# Mutating a minibinder against Spiribacter LptA

The target is LptA from Spiribacter, a protein of the lipopolysaccharide export system. The binder is a 73-residue minibinder.

Target sequence: MTRLRELGGLGTLALALLLLPATPATAQEQGPVRLSADRAEVDNRSGTSVYRGDVVLTRGPARITGEVMWVYTNEQRELERVEVEGEPATYRQQPEGDGQLVEAEAPRMEYYASGPERVLLLQGGRLWQGENQVRGETITYFVADERVEAERGADGDDRIEVTVFPEREEGG

Starting binder: RRIEITVYGKRSNADEMRRFFEEAAERFDARDVEIEVTEDPDDDDYVAVTLRADVADAAGPLQYALDGVAALQ

The site runs along target residues Val33 to Arg45, mostly strand, and takes in nearby Tyr51, Gly53, Asp54 and Arg77. The binder's first strand pairs with this stretch through backbone hydrogen bonds, and its second helix lies alongside. All structures and binding effects here are inferred by computation, not observed in experiments.

Each design is compared with the parent, meaning the best binder up to that point.

## Tyr8Asp + Ala71Gly

All told, this variant is predicted to bind about as well as the parent, which stays. On the first strand, Asp8 gains a salt bridge to target Arg45 but puts a negative charge beside target Asp43, so the effects may cancel. On the second helix, Ala71 only grazes target Arg77, and glycine makes no lasting contact.

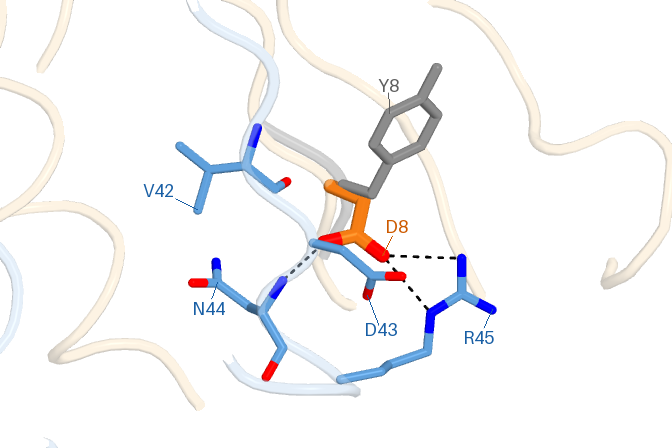
Tyr8Asp near target Val42 to Arg45, with the old side chain gray (overlaid on the new pose), the new one orange and target residues blue. Dashes in these pictures mark polar contacts in a single prediction; only those that persist from model to model count as bonds in the text.

## Gln63Glu + Ala71Val

For this pair, computed binding is roughly steady, and neither mutation is kept. Gln63, on the second helix, hydrogen-bonds to the backbone of target Val33 and Arg34. Glutamate instead rests against Arg34 and forms a salt bridge, apparently an even trade. Val71 finds no regular partner on the target.

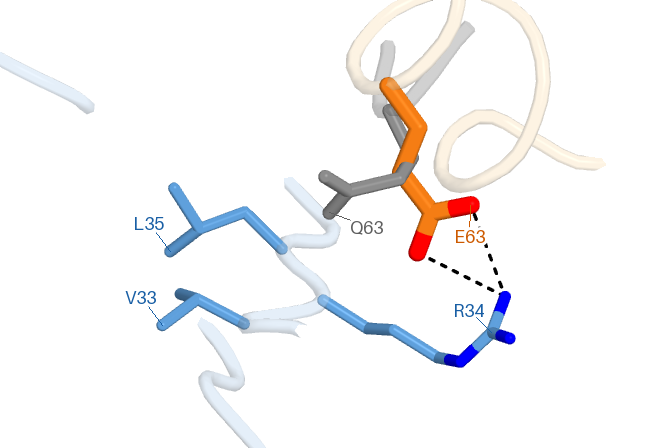
Gln63Glu beside target Val33, Arg34 and Leu35.

## Thr6Ile + Tyr8Leu

With these mutations engineered in, the target is expected to find the binder a tighter partner, so this becomes the parent. Both positions keep their strand pairing, with Ile6 against target Glu41 and Leu8 against target Asp43. Leu8 adds a backbone hydrogen bond to target Asn44. Elsewhere, the binder's own Asp43 gains a salt bridge to target Arg45, while binder Leu62 loses touch with target Ala37.

Aliphatic side chains may sit well against the carbon portions of their acidic neighbors, but neither mutation can be credited alone.

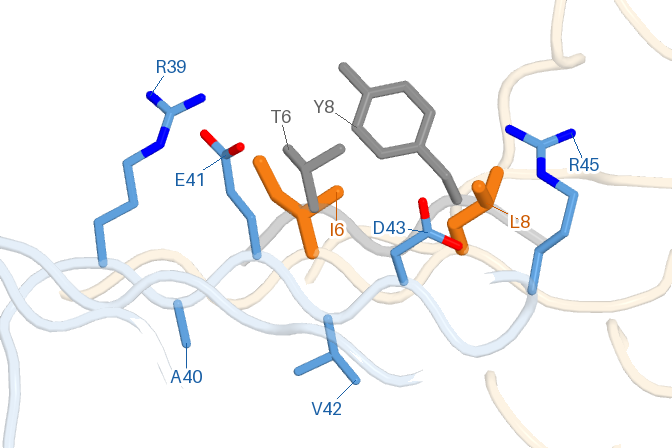
Thr6Ile and Tyr8Leu along target Arg39 to Asp43 and Arg45.

## Ile3Val + Leu66Asn

This pair probably impairs binding and is dropped. Ile3, on the first strand, leans on target Asp38, which the shorter valine hardly reaches. Leu66, on the second helix, covers target Val42 and Tyr51, whereas asparagine just brushes Tyr51. The pose also shifts. Lost nonpolar contact is a plausible cause, at either position or both.

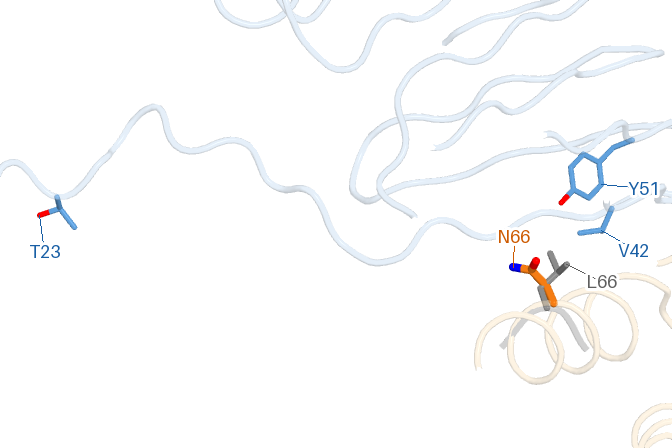
Leu66Asn with target Thr23, Val42 and Tyr51.

## Gln63Asn

Put simply, Gln63Asn makes the modelled binder stick much more tightly, and it is carried forward. In this parent, Gln63 only skims target Val33 to Leu35. Asparagine, one methylene shorter, nestles against target Arg34 and Leu35 and hydrogen-bonds to the Leu35 backbone. The pose shifts, and Leu8 gives up its extra bond to target Asn44. The shorter amide seems to fit the gap between helix and target strand.

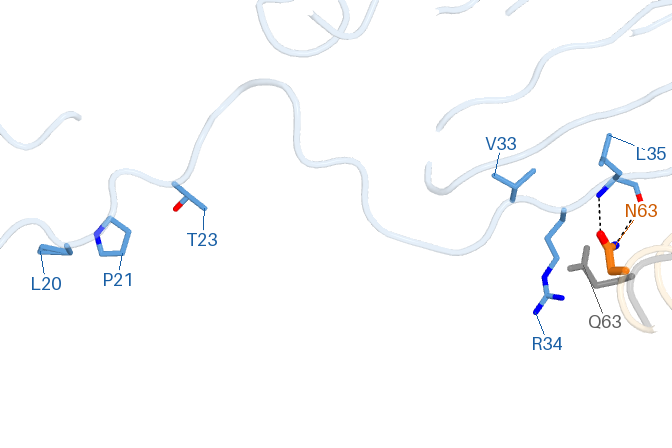
Gln63Asn with target Val33 to Leu35 and nearby Leu20, Pro21 and Thr23.

## Arg1Met

Overall, the Arg1Met variant is predicted to bind no differently, so Arg1 stays. Methionine gives up the salt bridge to target Asp38 and hardly meets that residue, while binder Leu8 picks up contact with target Arg45. An ion pair at the chain's end may be worth little in water.

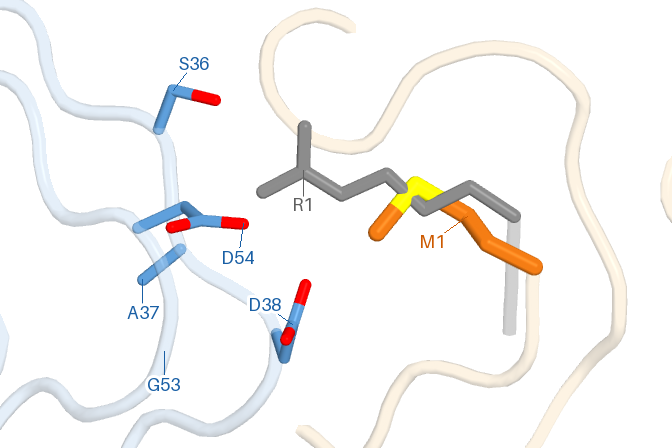
Arg1Met near target Ser36 to Asp38, Gly53 and Asp54.

## Ile6Thr + Asn63Glu

For this pair, predicted binding is far lower, and the parent stays. Thr6 keeps the same backbone bonds and target Glu41 contact as isoleucine. Glu63 loses the snug fit and the hydrogen bond to target Leu35, merely grazing Val33 and Arg34 as the pose shifts. The contacts point toward position 63, though a cost from Thr6 cannot be excluded.

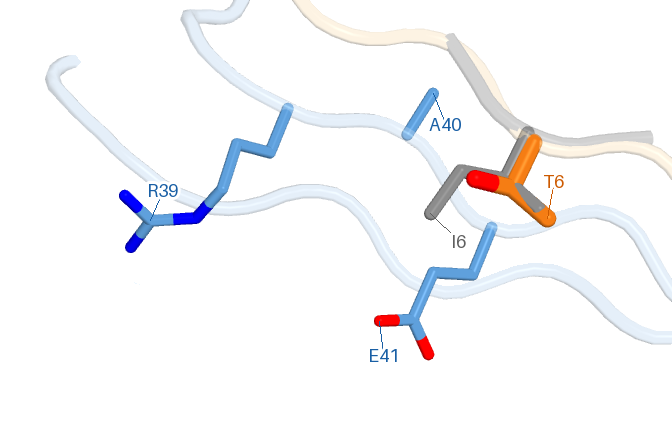
Ile6Thr opposite target Arg39, Ala40 and Glu41.

## Leu62Ser

If Leu62Ser goes in, the target is expected to find the binder a far looser partner, so Leu62 stays. From the second helix, leucine reaches target Leu35, Ser36, Ala40 and Tyr51. Serine offers only a hydrogen bond to the target Ala37 backbone.

Binder Ala59, Asn63 and Leu66 also lose contact with target Ser36, Arg34 and Val42, respectively, and new Leu8 contacts with target Asn44 and Arg45 do not compensate. Leucine appears to seat the whole helix.

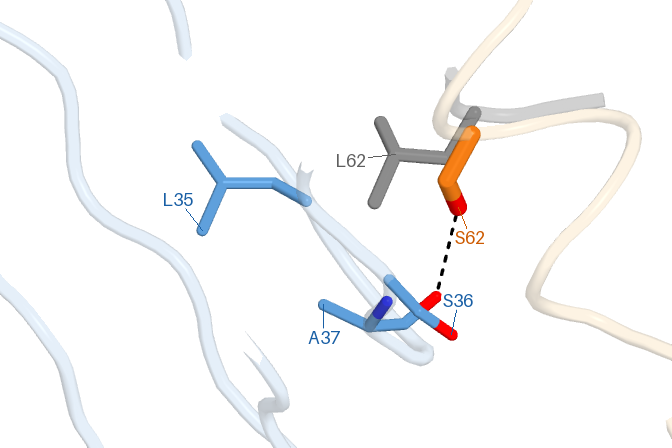
Leu62Ser by target Leu35, Ser36 and Ala37, with the old binder overlaid on the new pose.

## Asn13Gln + Gln73Asn

In the model, this pair probably improves binding, and both mutations enter the parent. Position 13, on the first helix, has no persistent target contact either way. At the C-terminus, Gln73 only brushes target Arg77, whereas Asn73 hydrogen-bonds to both Arg77 and target Asn44. Binder Val69 also settles against Asn44. Better anchoring of the helix end is a reasonable explanation, but Asn73 is not tested alone.

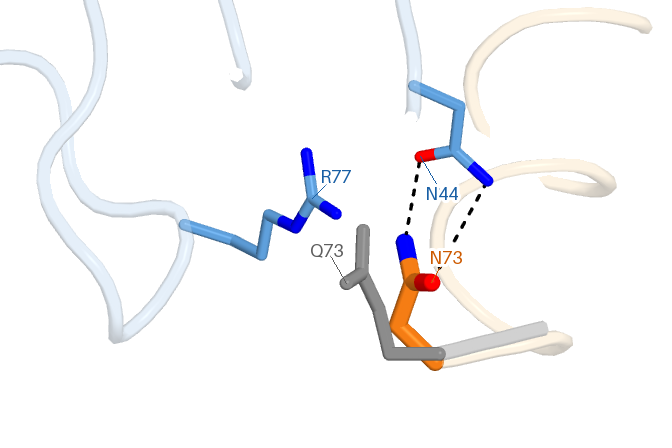
Gln73Asn with target Asn44 and Arg77.

## Ala58Thr

In short, the binder is predicted to stick about as before with Ala58Thr, which is not kept. Alanine, on the second helix, sits just at the edge of target Ser36 and Ala37. Threonine presses against Ala37 and hydrogen-bonds to its backbone, but binder Ile3 loses contact with target Asp38, perhaps offsetting the gain.

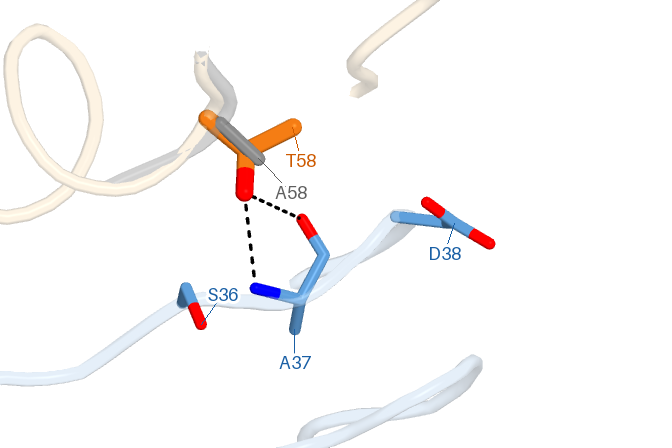
Ala58Thr beside target Ser36, Ala37 and Asp38.

## Asn63Gln

All told, the Asn63Gln variant is computed to bind far more weakly, so Asn63 stays. Glutamine loses the contact and backbone hydrogen bond with target Leu35 and scarcely meets Arg34. Both residues carry an amide, so length is the likely issue, consistent with the poor showing of the design containing the similarly long Glu63.

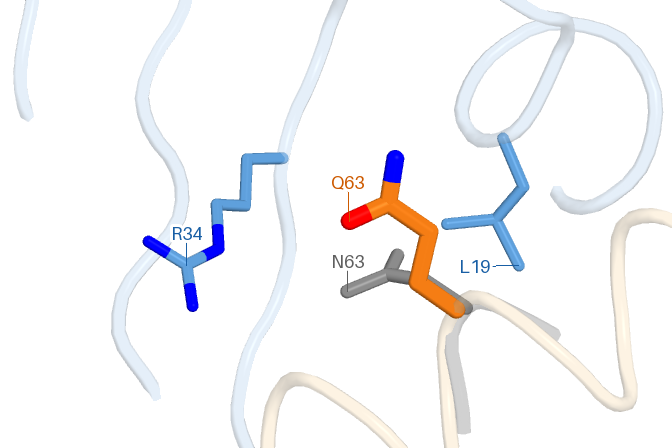
Asn63Gln near target Leu19 and Arg34, with the old binder overlaid on the new pose.

## Tyr46Lys

For Tyr46Lys, predicted binding is much lower, and the mutation is discarded. Tyr46, on the third strand, lies against target Arg45, while lysine makes no sustained target contact. Binder Asp40 loses its salt bridge to Arg45 too, and Ile3 leaves target Asp38, although Leu8 gains contact with target Glu41. An aromatic ring is a good surface for arginine, whereas another positive charge may repel it.

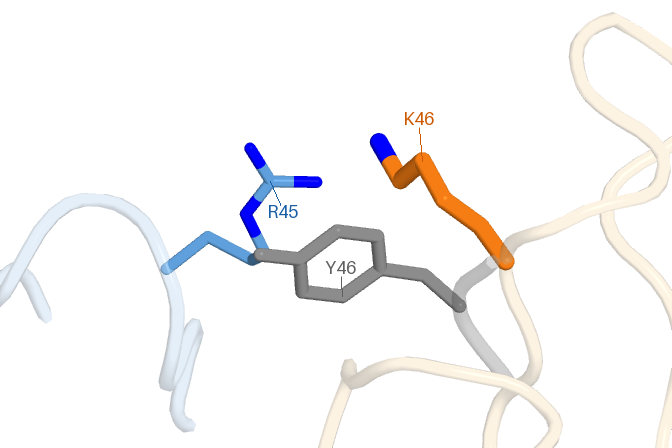
Tyr46Lys and target Arg45.

## Gly9Val

With Gly9Val built in, the target is expected to find the binder a tighter partner, and this becomes the parent. Glycine and valine both make only glancing contact with target Asn44, so the contacts do not explain the gain. Valine favors strand geometry and might stiffen this end of the first strand, but that is a guess.

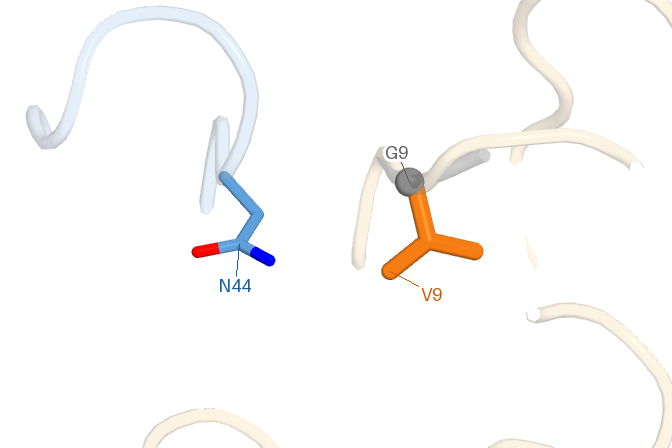
Gly9Val near target Asn44.

## Asp43Asn + Leu72Gln

This pair probably weakens modelled binding and is not kept. Neutralizing the binder's loop residue Asp43 removes its salt bridge to target Arg45, and binder Asp40 and Leu8 lose their hold on that arginine as well. Near the helix end, Gln72 loses the faint contact leucine has with target Asn44. Disruption around Arg45 looks the likelier cause, though the mutations are not separated.

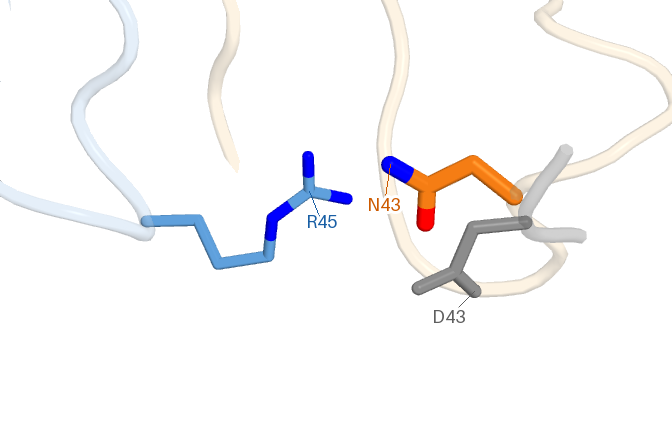
Binder Asp43Asn beside target Arg45.

## Val7Ile + Leu66Val

Put simply, these mutations are predicted to make the binder stick less tightly, and the parent stays. Ile7 rests on target Val42 just as valine does. Leu66 now sits against target Leu35, but Val66 loses that contact and only skims Tyr51. Valine is shorter and less suited to a helix, which may explain the drop, although Ile7 could contribute.

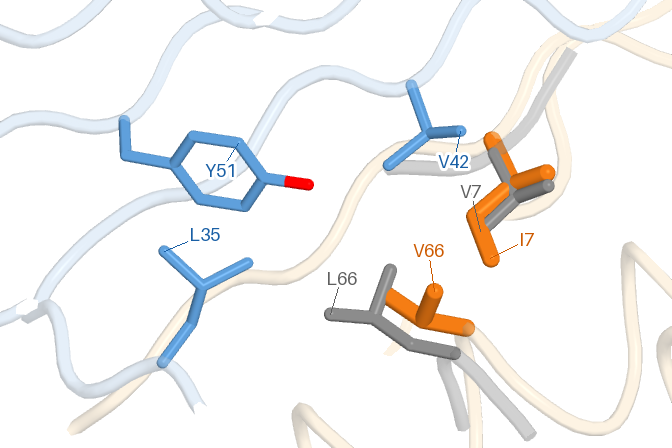
Val7Ile and Leu66Val with target Leu35, Val42 and Tyr51.

## Glu4Asp

On balance, the Glu4Asp variant is expected to bind about the same, so Glu4 remains. Aspartate preserves the backbone bonds to target Asp38 and Ala40 and the salt bridge to target Arg39, which it also lies against. Either acid seems adequate, perhaps because the flexible arginine can adjust.

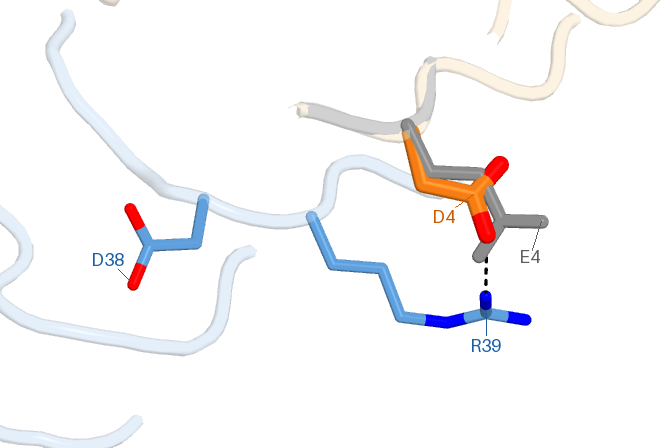
Glu4Asp opposite target Asp38 and Arg39.

## Leu62Phe

For Leu62Phe, computed binding is lower, and leucine is retained. Phenylalanine keeps target Ser36 and Tyr51 and spreads onto Ala37, Arg39 and Ala40, but loses Leu35. Binder Ala59 also leaves target Ser36, and Asn63 no longer nestles against Leu35. The ring may be too bulky to let its neighbors sit close, so broader contact need not mean a better fit.

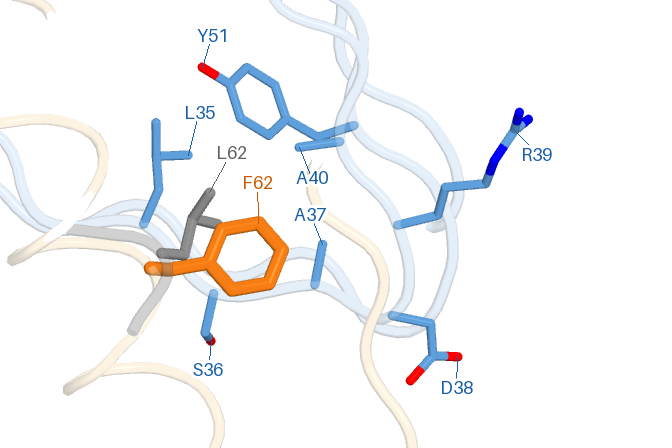
Leu62Phe among target Leu35 to Ala40 and Tyr51.

## Gln13Arg + Leu62Gln

If this pair is introduced, the target is predicted to find the binder a much looser partner, so the parent stands. Arg13 loses a marginal contact with target Asn44. Gln62 touches target Ser36 and Ala37 and hydrogen-bonds to the Ala37 backbone, but abandons Leu35 and Tyr51. Binder Val69 gains contact with target Val42. Arg13 may play a part, but the result echoes Leu62Ser, suggesting that a polar bond cannot replace leucine's hydrophobic fit.

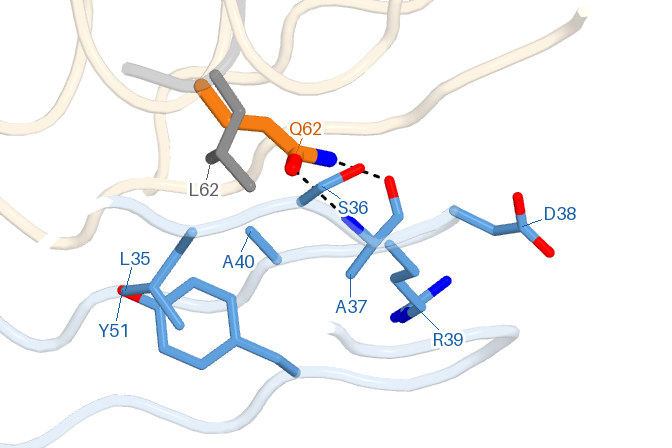
Leu62Gln among target Leu35 to Ala40 and Tyr51.

## The best design

The best binder carries Thr6Ile + Tyr8Leu + Gly9Val + Asn13Gln + Gln63Asn + Gln73Asn. It is predicted to bind far better than the starting design, and its interface is modelled with confidence.

Final binder: RRIEIIVLVKRSQADEMRRFFEEAAERFDARDVEIEVTEDPDDDDYVAVTLRADVADAAGPLNYALDGVAALN

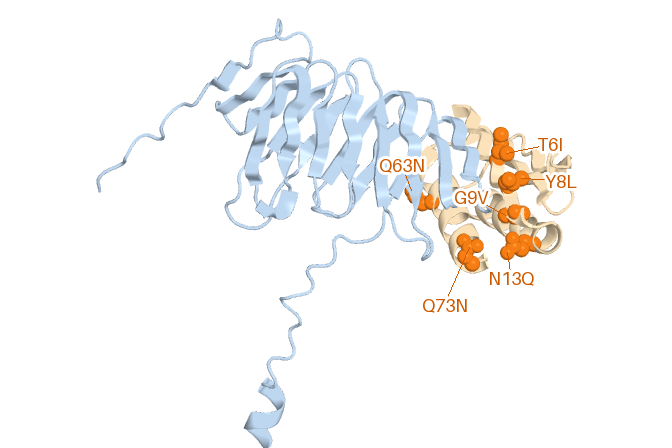
The final complex, with the target pale blue, the binder pale orange and side chains that differ from the start as orange spheres.

## What this target wants from a binder

The predictions favor a binder strand that pairs through positions 4, 6 and 8 with the target backbone from Asp38 to Asn44. Either acid works at position 4, facing target Arg39, while the Arg1 salt bridge seems dispensable. Ile6 and Leu8 are favored as a pair, and Val9 helps for reasons the contacts leave open.

On the second helix, the clearest preferences are leucine at 62, against target Leu35, Ser36 and Tyr51, and asparagine at 63, bonded to the Leu35 backbone. Leu66 and an Asn73 reaching target Asn44 and Arg77 also look useful, though that evidence comes only from paired mutations. Around target Arg45, the models favor the aromatic ring of binder Tyr46, with binder Asp40 and Asp43 supplying negative charge.

The predictions argue against polar or bulkier residues at 62, longer side chains at 63 and lysine at 46. More tentatively, they disfavor shortening Leu66 or neutralizing binder Asp43.